Client: My target is the bacterial ATP-dependent Clp protease adapter protein ClpS: MANLNDWLNLEPLAEDQTRRAVKPPSLYSVILNNDDYTPMEFVIEVLQTFFAYDIERATQLMLTVHYKGKAVCGVFTAEVAETKVALINRYARDNEHPLLCTLEKA

The starting nanobody, numbered sequentially along its chain, is: QVQLVESGGGLVQPGGSLRLSCAASGFTFSSYLMIWVRQAPGKGPEWIAYIYGSISEFRDDSTKGRFTISRDNAKNTLYLQMTSLKPEDTALYYCARNSRLRREPDYRGPGTQVTVSS

Modelled complex:
């Protein structure tokens, strides 16, 4: 039983406590990036759909993407951020827009 | 066909006021980001302010305190109310539109001259 014995035989008494005491999860920013082709109304739709922003806040963030080149749309744990990035990019490509959502460590 | 036509410029003394208008036709005005841009003699163009839906912003705090941008979607018209005008506000003022994330506007008008001089 190599797998179970490797788990148990090598560990000091703190092994389970080490797993429970893992570092606080790293947080990641979900970012929308500017491009030349994506309609402004589509960016607003993405922000409302995937981040639950109201129209005024979504419009402000869209304008930040437009004038500043990118905008942080939210901060999440790695798994949630990766899921949002994947869903948003797939949604943009399904609508034939080059809008690029990325993540970076917060 | 798309048109943007500015009006309301002229010669004004320092401290004076002007209201610029930009009449739009040939497109769905309410769907566009609208921008006021000015170009002083011998200088490159600079955007002053934009408006999209109910959201607007000025590039500089100095114009923000003296100018007001607005739009009337029922009349397809963009406005720039200017007060407390200074000689450094002398420029050709034109409006522009954009509907995509592209930084360069899709269309711009020919402009209206504003001259602030004693």
């Amino acid at each position: 039983m190599a797998n179970l014995n490797d788990w148990l035989n090598l560990e000091p008494l703190a092994e389970d406590q080490t797993r429970r005491a893992v570092k606080p999860p790293s947080l990641y920013s979900v970012i929308l990036n500017n491009d030349d082709y994506t309609p402004m109304e589509f960016v607003i739709e993405v922000l409302q759909t995937f981040f639950a922003y109201d129209i005024e806040r979504a419009t402000q963030l869209m304008l930040t993407v437009h004038y500043k080149g990118k905008a942080v749309c939210g901060v999440f744990t790695a798994e949630v951020a990766e899921t949002k990035v994947a869903l948003i990019n797939r949604y943009a490509r399904d609508n034939e827009h080059p809008l690029l959502c990325t993540l970076e460590k917060a | 066909q798309v048109q943007l036509v500015e009006s309301g410029g002229g010669l004004v003394q320092p401290g004076g006021s002007l209201r610029l208008s930009c009449a739009a036709s040939g497109f769905t005005f309410s769907s566009y980001l609208m921008i006021w841009v000015r170009q002083a003699p011998g200088k490159g163009p600079e955007w002053i302010a934009y408006i999209y839906g109910s959201i607007s912003e000025f590039r500089d705090d100095s114009t923000k305190g003296r100018f007001t941008i607005s739009r009337d979607n029922a009349k397809n018209t963009l406005y720039l109310q200017m007060t407390s005008l200074k000689p450094e506000d002398t420029a050709l003022y034109y409006c522009a539109r954009n509907s995509r994330l592209r930084r360069e506007p899709d269309y711009r008008g020919p402009g209206t001259q504003v001259t602030v001089s004693s």

Consultant: Every structure and binding effect here is a computed prediction, presumably a reasonable guess, but not a measurement.

Client: Should L to Y at binder position 33 be avoided?

Consultant: Yes, predicted binding drops sharply. L33, in the binder's CDR1 loop, rests against target M40 and Y67. With Y there is no reliable complex, perhaps because the ring needs more room.

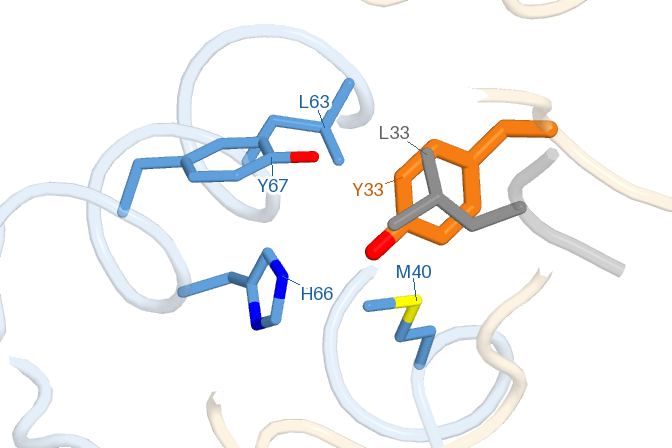
L to Y at position 33 near target M40, H66 and Y67, with the old side chain gray, the new orange and target residues blue. Each close-up shows one of several predicted models, with close polar atoms joined by dashes; the text follows the consensus of the predictions, so the two can differ.

Client: Would you keep or drop the variant with Y to L at position 52 and L to Y at position 101?

Consultant: Drop it; predicted binding suffers badly. Binder Y52, in CDR2, covers target helix residues M40, I44, T59, M62 and L63. Binder L101, in CDR3, nestles among target residues including V43, M62 and V65. Both hydrophobic patches are altered and the variant cannot be placed with confidence, so neither mutation can be singled out.

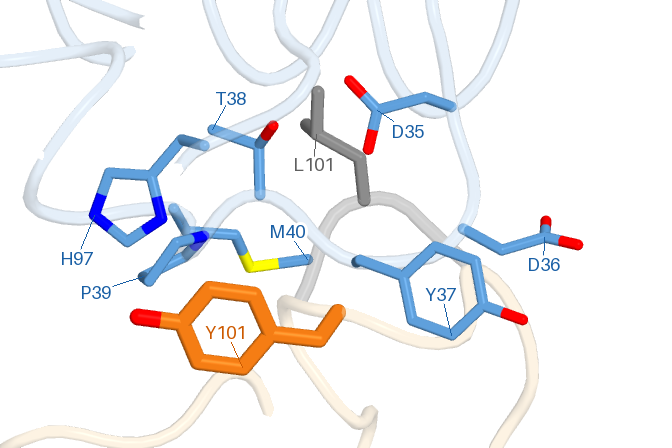
L to Y at position 101, overlaid on the earlier pose near target D35, T38 and M40.

Client: Does L to H at position 33 make a weaker or stronger partner?

Consultant: Much weaker, the prediction suggests. No dependable arrangement replaces L's contacts with target M40 and Y67. A polar ring may be a poor neighbor for these greasy side chains.

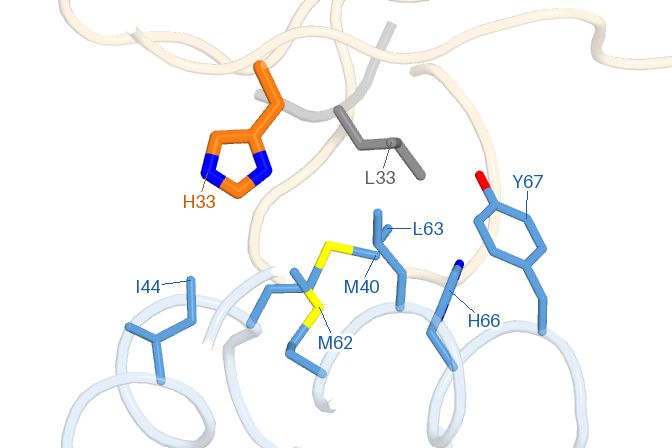
L to H at position 33 near target M40, L63 and Y67.

Client: Is the version with N to F at position 98, R to S at position 100 and R to H at position 103 a better binder than the incumbent?

Consultant: No, it is predicted to be far poorer. In the incumbent's CDR3, N98 touches target M40, R100 lies along target Y37 to P39 and hydrogen-bonds to Y37's backbone, and R103 only grazes the target. The variant's placement is uncertain, leaving the cause unresolved.

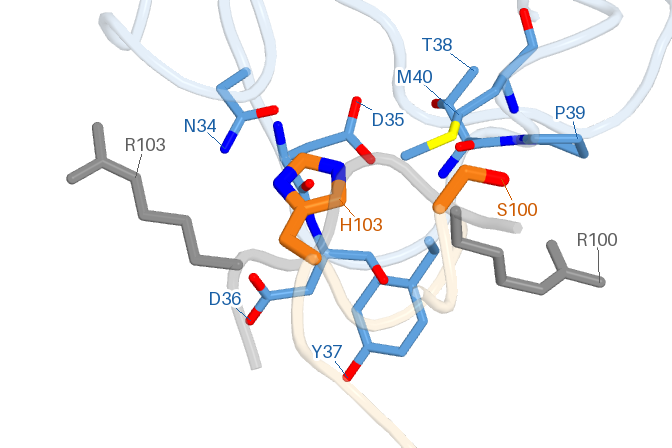
R to S at position 100 and R to H at position 103, overlaid on the earlier pose near target N34 to M40.

Client: Should S to G at position 99 with R to W at position 100 be avoided?

Consultant: No, it boosts predicted binding and becomes the incumbent. Binder G99 keeps the backbone hydrogen bond to target M40, while W100 still lies along target Y37 to P39, without R's hydrogen bond. Binder R102 gains a backbone bond to target H66, and binder Y52 loses touch with target L63. Either mutation could be responsible.

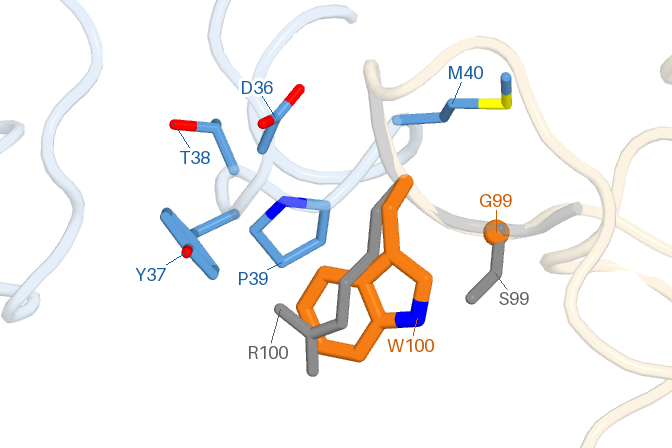
S to G at position 99 and R to W at position 100 beside target D36 to M40.

Client: Would you keep or drop L to K at position 33, G to A at position 99 and W to P at position 100 together?

Consultant: Drop them; modelled binding suffers greatly, with no credible docking. K may bring a charge against target M40, where L sits, and P may distort the binder backbone beside the target's Y37 to P39 loop.

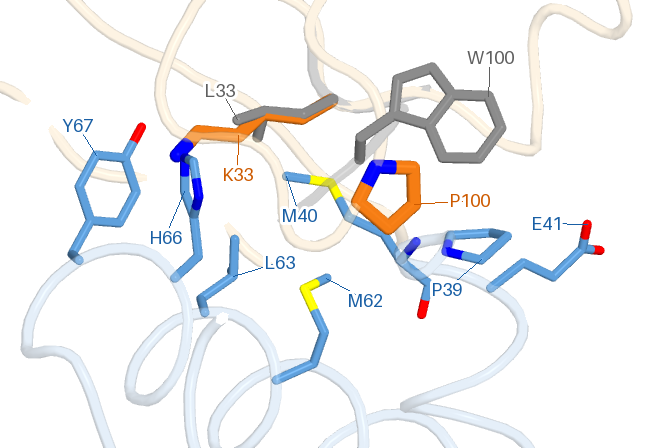
L to K at position 33 and W to P at position 100, overlaid on the earlier pose near target P39, M40 and Y67.

Client: Is the variant with Y to G at position 52 a weaker or stronger partner?

Consultant: Far weaker, by prediction. G removes the ring covering target M40, I44, T59 and M62, which probably explains why no convincing complex emerges.

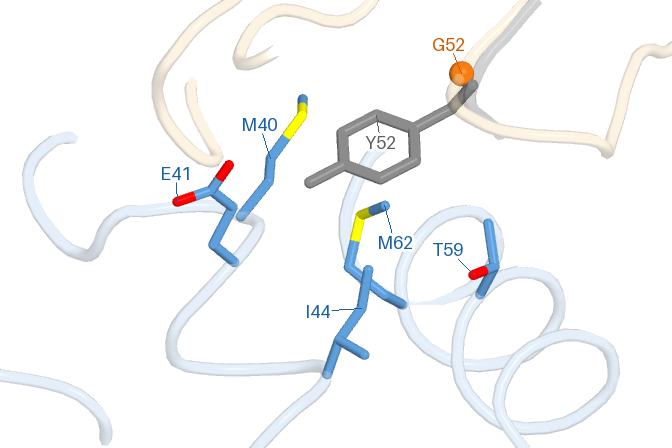
Y to G at position 52 near target M40, I44, T59 and M62.

Client: Does combining L to E at position 33, W to S at position 100 and L to W at position 101 beat the incumbent?

Consultant: No, it is a far poorer predicted binder, with no settled position. Plausibly E puts charge beside target M40, S covers less of the target loop, and W overfills L101's pocket, but these effects cannot be separated.

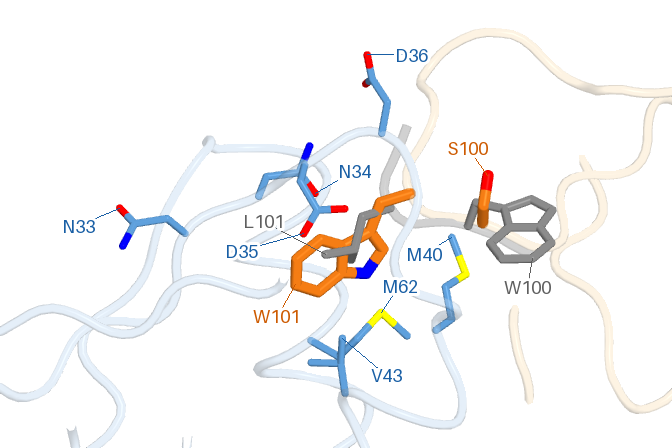
L to W at position 101 and W to S at position 100 near target N34, M40, V43 and M62.

Client: Should R to N at position 102 be avoided?

Consultant: Not necessarily; it is predicted to be neutral, so the incumbent stays. This CDR3 residue keeps its backbone bond to target D35, loses the one to H66, and gains hydrogen bonds to N34 and D36. Binder R103 picks up target D36 and Y37, while binder L101 stops packing against target H66. The trades seem to cancel.

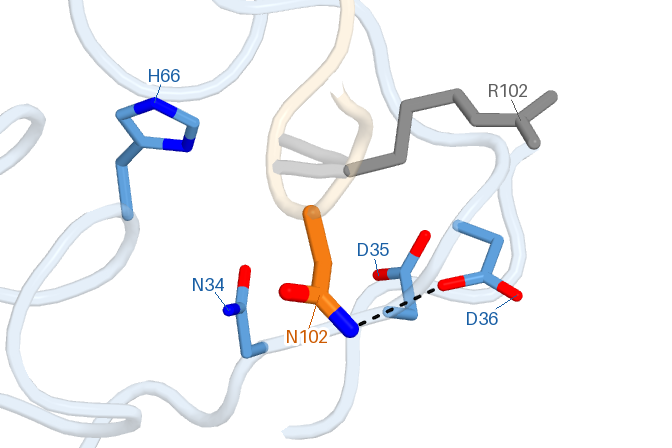
R to N at position 102 near target N34, D35, D36 and H66.

Client: Would you keep or drop Y to I at position 52?

Consultant: Drop it; expected binding falls steeply, and the fit becomes uncertain. Being hydrophobic seems insufficient here: I probably cannot span target M40, I44, T59 and M62 as the ring does.

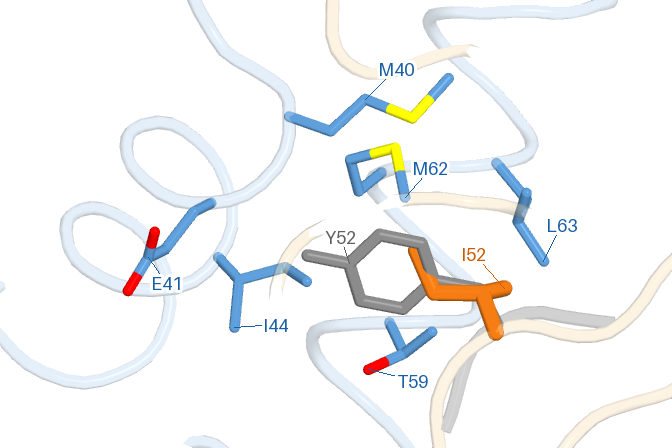
Y to I at position 52 near target M40, I44, T59 and M62.

Client: Do Y to W at position 50 and I to Y at position 55 make a weaker or stronger partner?

Consultant: Much weaker, it appears from the model. In the binder's CDR2, Y50 leans on target L63 and Y67, and I55 on target E56, T59, Q60 and L63. Larger residues may crowd this helix, though there is no trustworthy complex to check.

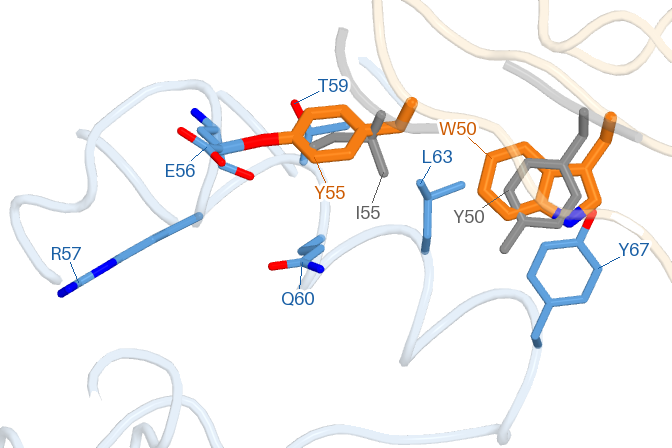
Y to W at position 50 and I to Y at position 55 near target E56, Q60, L63 and Y67.

Client: Is the version with S to K at position 31 better than the incumbent?

Consultant: No, they are predicted to be on par, and S stays. This CDR1 residue exchanges a hydrogen bond with target E41 for packing and a salt bridge. The charge pair may only repay the cost of displacing water.

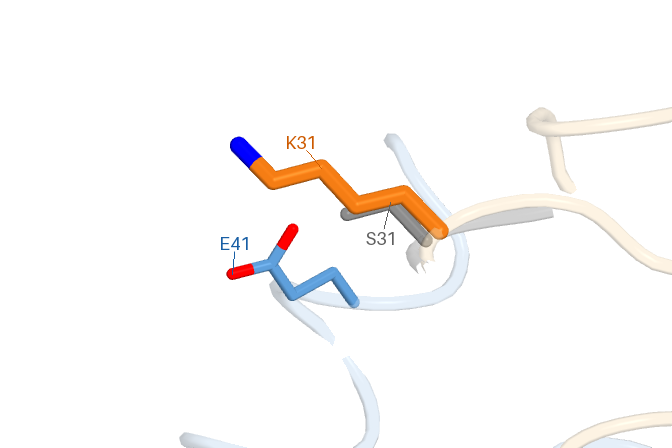
S to K at position 31 beside target E41.

Client: Should I avoid combining Y to W at position 50, S to Y at position 54 and I to H at position 55?

Consultant: Yes, computed binding plunges, and the new contacts are unclear. The mutations replace binder S54, which hydrogen-bonds to target E56, and two residues lying against the same helix. W50 features in both poor variants here, but never alone.

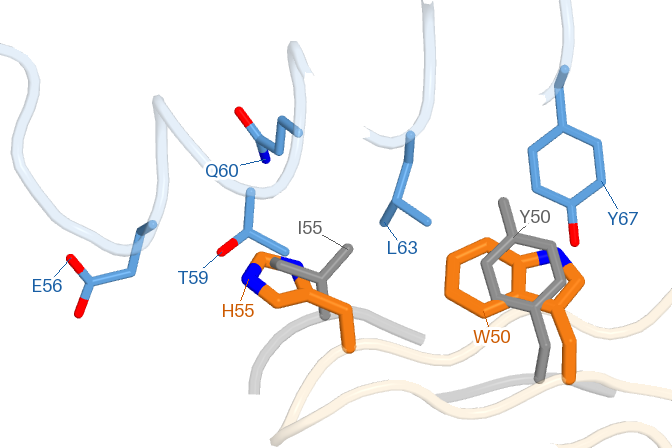
Y to W at position 50 and I to H at position 55 near target E56, Q60, L63 and Y67.

Client: Would you keep or drop L to N at position 101?

Consultant: Drop it; predicted binding suffers severely, with no reliable placement. N is close to L in size but polar, so it probably suits target V43, M62 and V65 poorly.

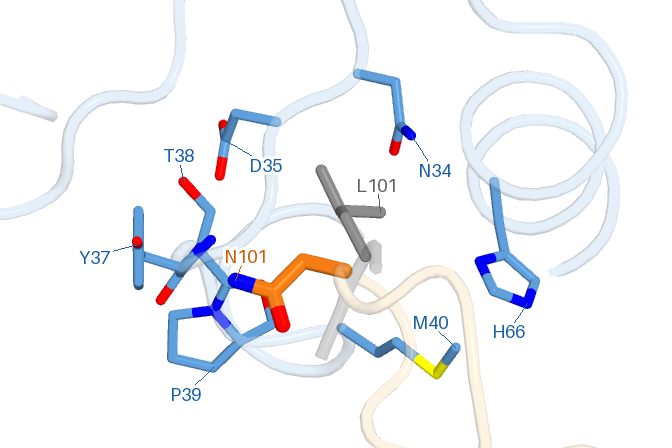
L to N at position 101, overlaid on the earlier pose near target N34, D35, T38 and H66.

Client: Do N to F at position 98 and R to S at position 103 make a weaker or stronger partner?

Consultant: Far weaker, as modelled. In the incumbent, N98 touches target M40 and R103 hydrogen-bonds to target Y67's backbone. Neither variant carrying F98 docks convincingly, which hints at crowding, but both also replace R103.

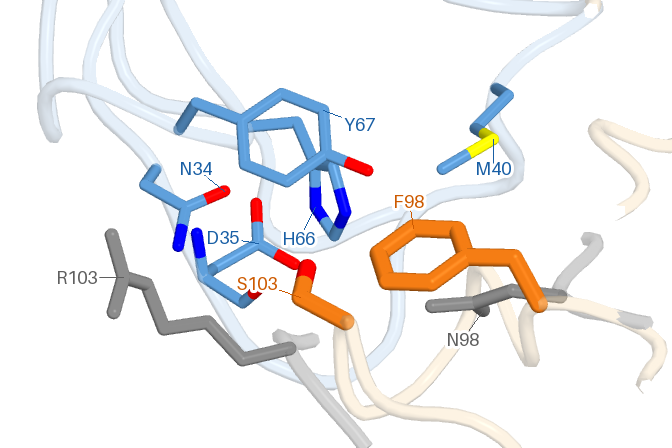
N to F at position 98 and R to S at position 103, overlaid on the earlier pose near target M40, H66 and Y67.

Client: Is the version with L to V at position 101 better than the incumbent?

Consultant: No, it is expected to bind far worse, and its position is unresolved. V is hydrophobic but shorter, and may not reach target V43 and M62 as L does.

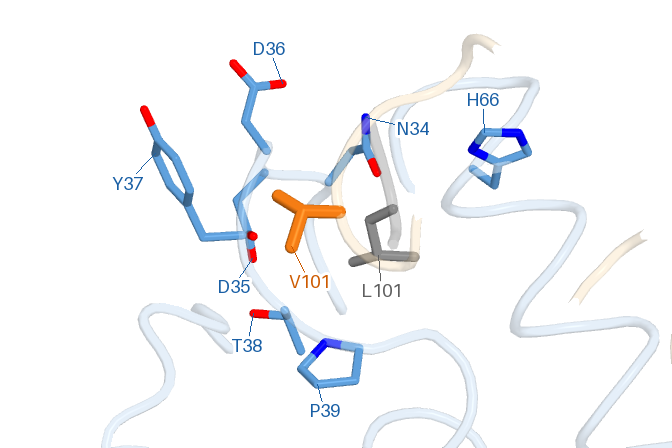
L to V at position 101, overlaid on the earlier pose near target N34, D35, T38 and H66.

Client: Should I to V at position 55 be avoided?

Consultant: No, it improves predicted binding and joins the incumbent. V touches the same target residues, E56, T59, Q60 and L63, so the contacts do not explain the gain. Perhaps the smaller side chain sits more easily against the helix.

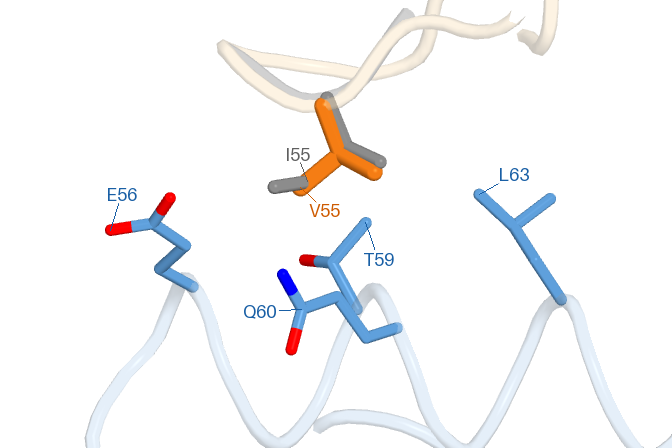
I to V at position 55 near target E56, T59, Q60 and L63.

Client: Would you keep or drop L to F at position 101?

Consultant: Drop it; modelled binding suffers heavily. L fits among target V43, M62 and V65 while its backbone bonds to target N34, T38 and H66. F yields no dependable complex, suggesting that its ring does not fit.

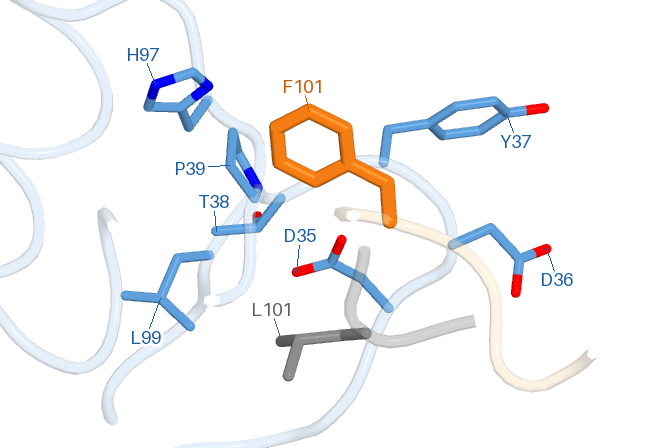
L to F at position 101, overlaid on the earlier pose near target D35, T38 and L99.

Client: Do F to I at position 58, G to K at position 99 and W to T at position 100 make a weaker or stronger partner?

Consultant: Stronger, the prediction suggests, and all three are kept. Binder position 58 makes no lasting target contact either way. Binder K99 retains the backbone bond to target M40, and T100 touches target Y37 and P39 but not T38. Hydrogen bonds from binder S31 to target E41 and binder R102 to target H66 disappear, so the contacts leave the gain unexplained.

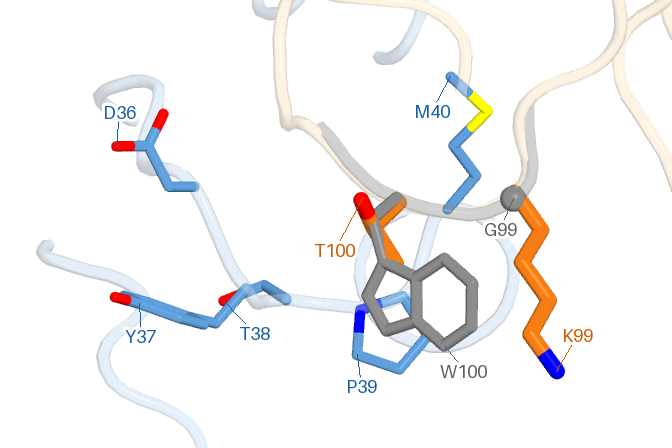
G to K at position 99 and W to T at position 100 beside target D36 to M40.

Client: Which variant is best overall?

Consultant: That one, with V55, I58, K99 and T100. Its interface is confidently modelled, and it is predicted to bind far better than the start: QVQLVESGGGLVQPGGSLRLSCAASGFTFSSYLMIWVRQAPGKGPEWIAYIYGSVSEIRDDSTKGRFTISRDNAKNTLYLQMTSLKPEDTALYYCARNKTLRREPDYRGPGTQVTVSS

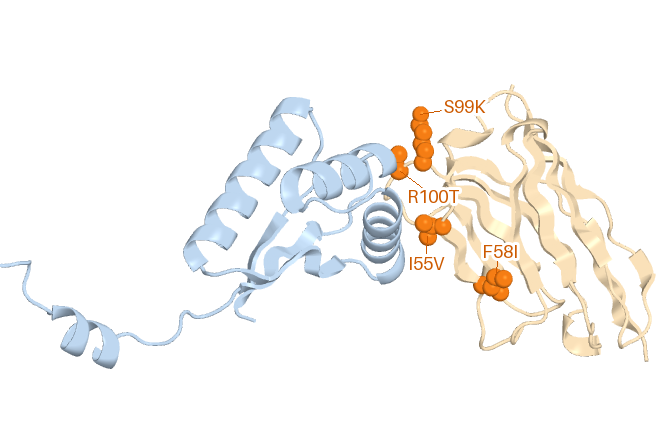
The whole final complex, with the target pale blue, the binder pale orange and side chains that differ from the start as orange spheres.

Client: What does ClpS want from a binder?

Consultant: The predictions favor closely fitted hydrophobic side chains on the binder: L101 in the pocket by target V43 and M62, aromatic Y52 across the helices, and L33 against target M40 and Y67. Along the helix bearing target L63, they favor the small V55, with Y50 retained.

Binder positions 99, 101 and 102 bond backbone to backbone with target M40, T38 and D35. Side chains can vary at binder positions 99, 100 and 102, and a salt bridge from position 31 brings no clear benefit.

The predictions disfavor shorter, polar or aromatic replacements at 101, losing the ring at 52, and Y or H at 33. Bulkier residues at 50, 54, 55 and 98 also look risky, though that evidence comes only from combined mutations.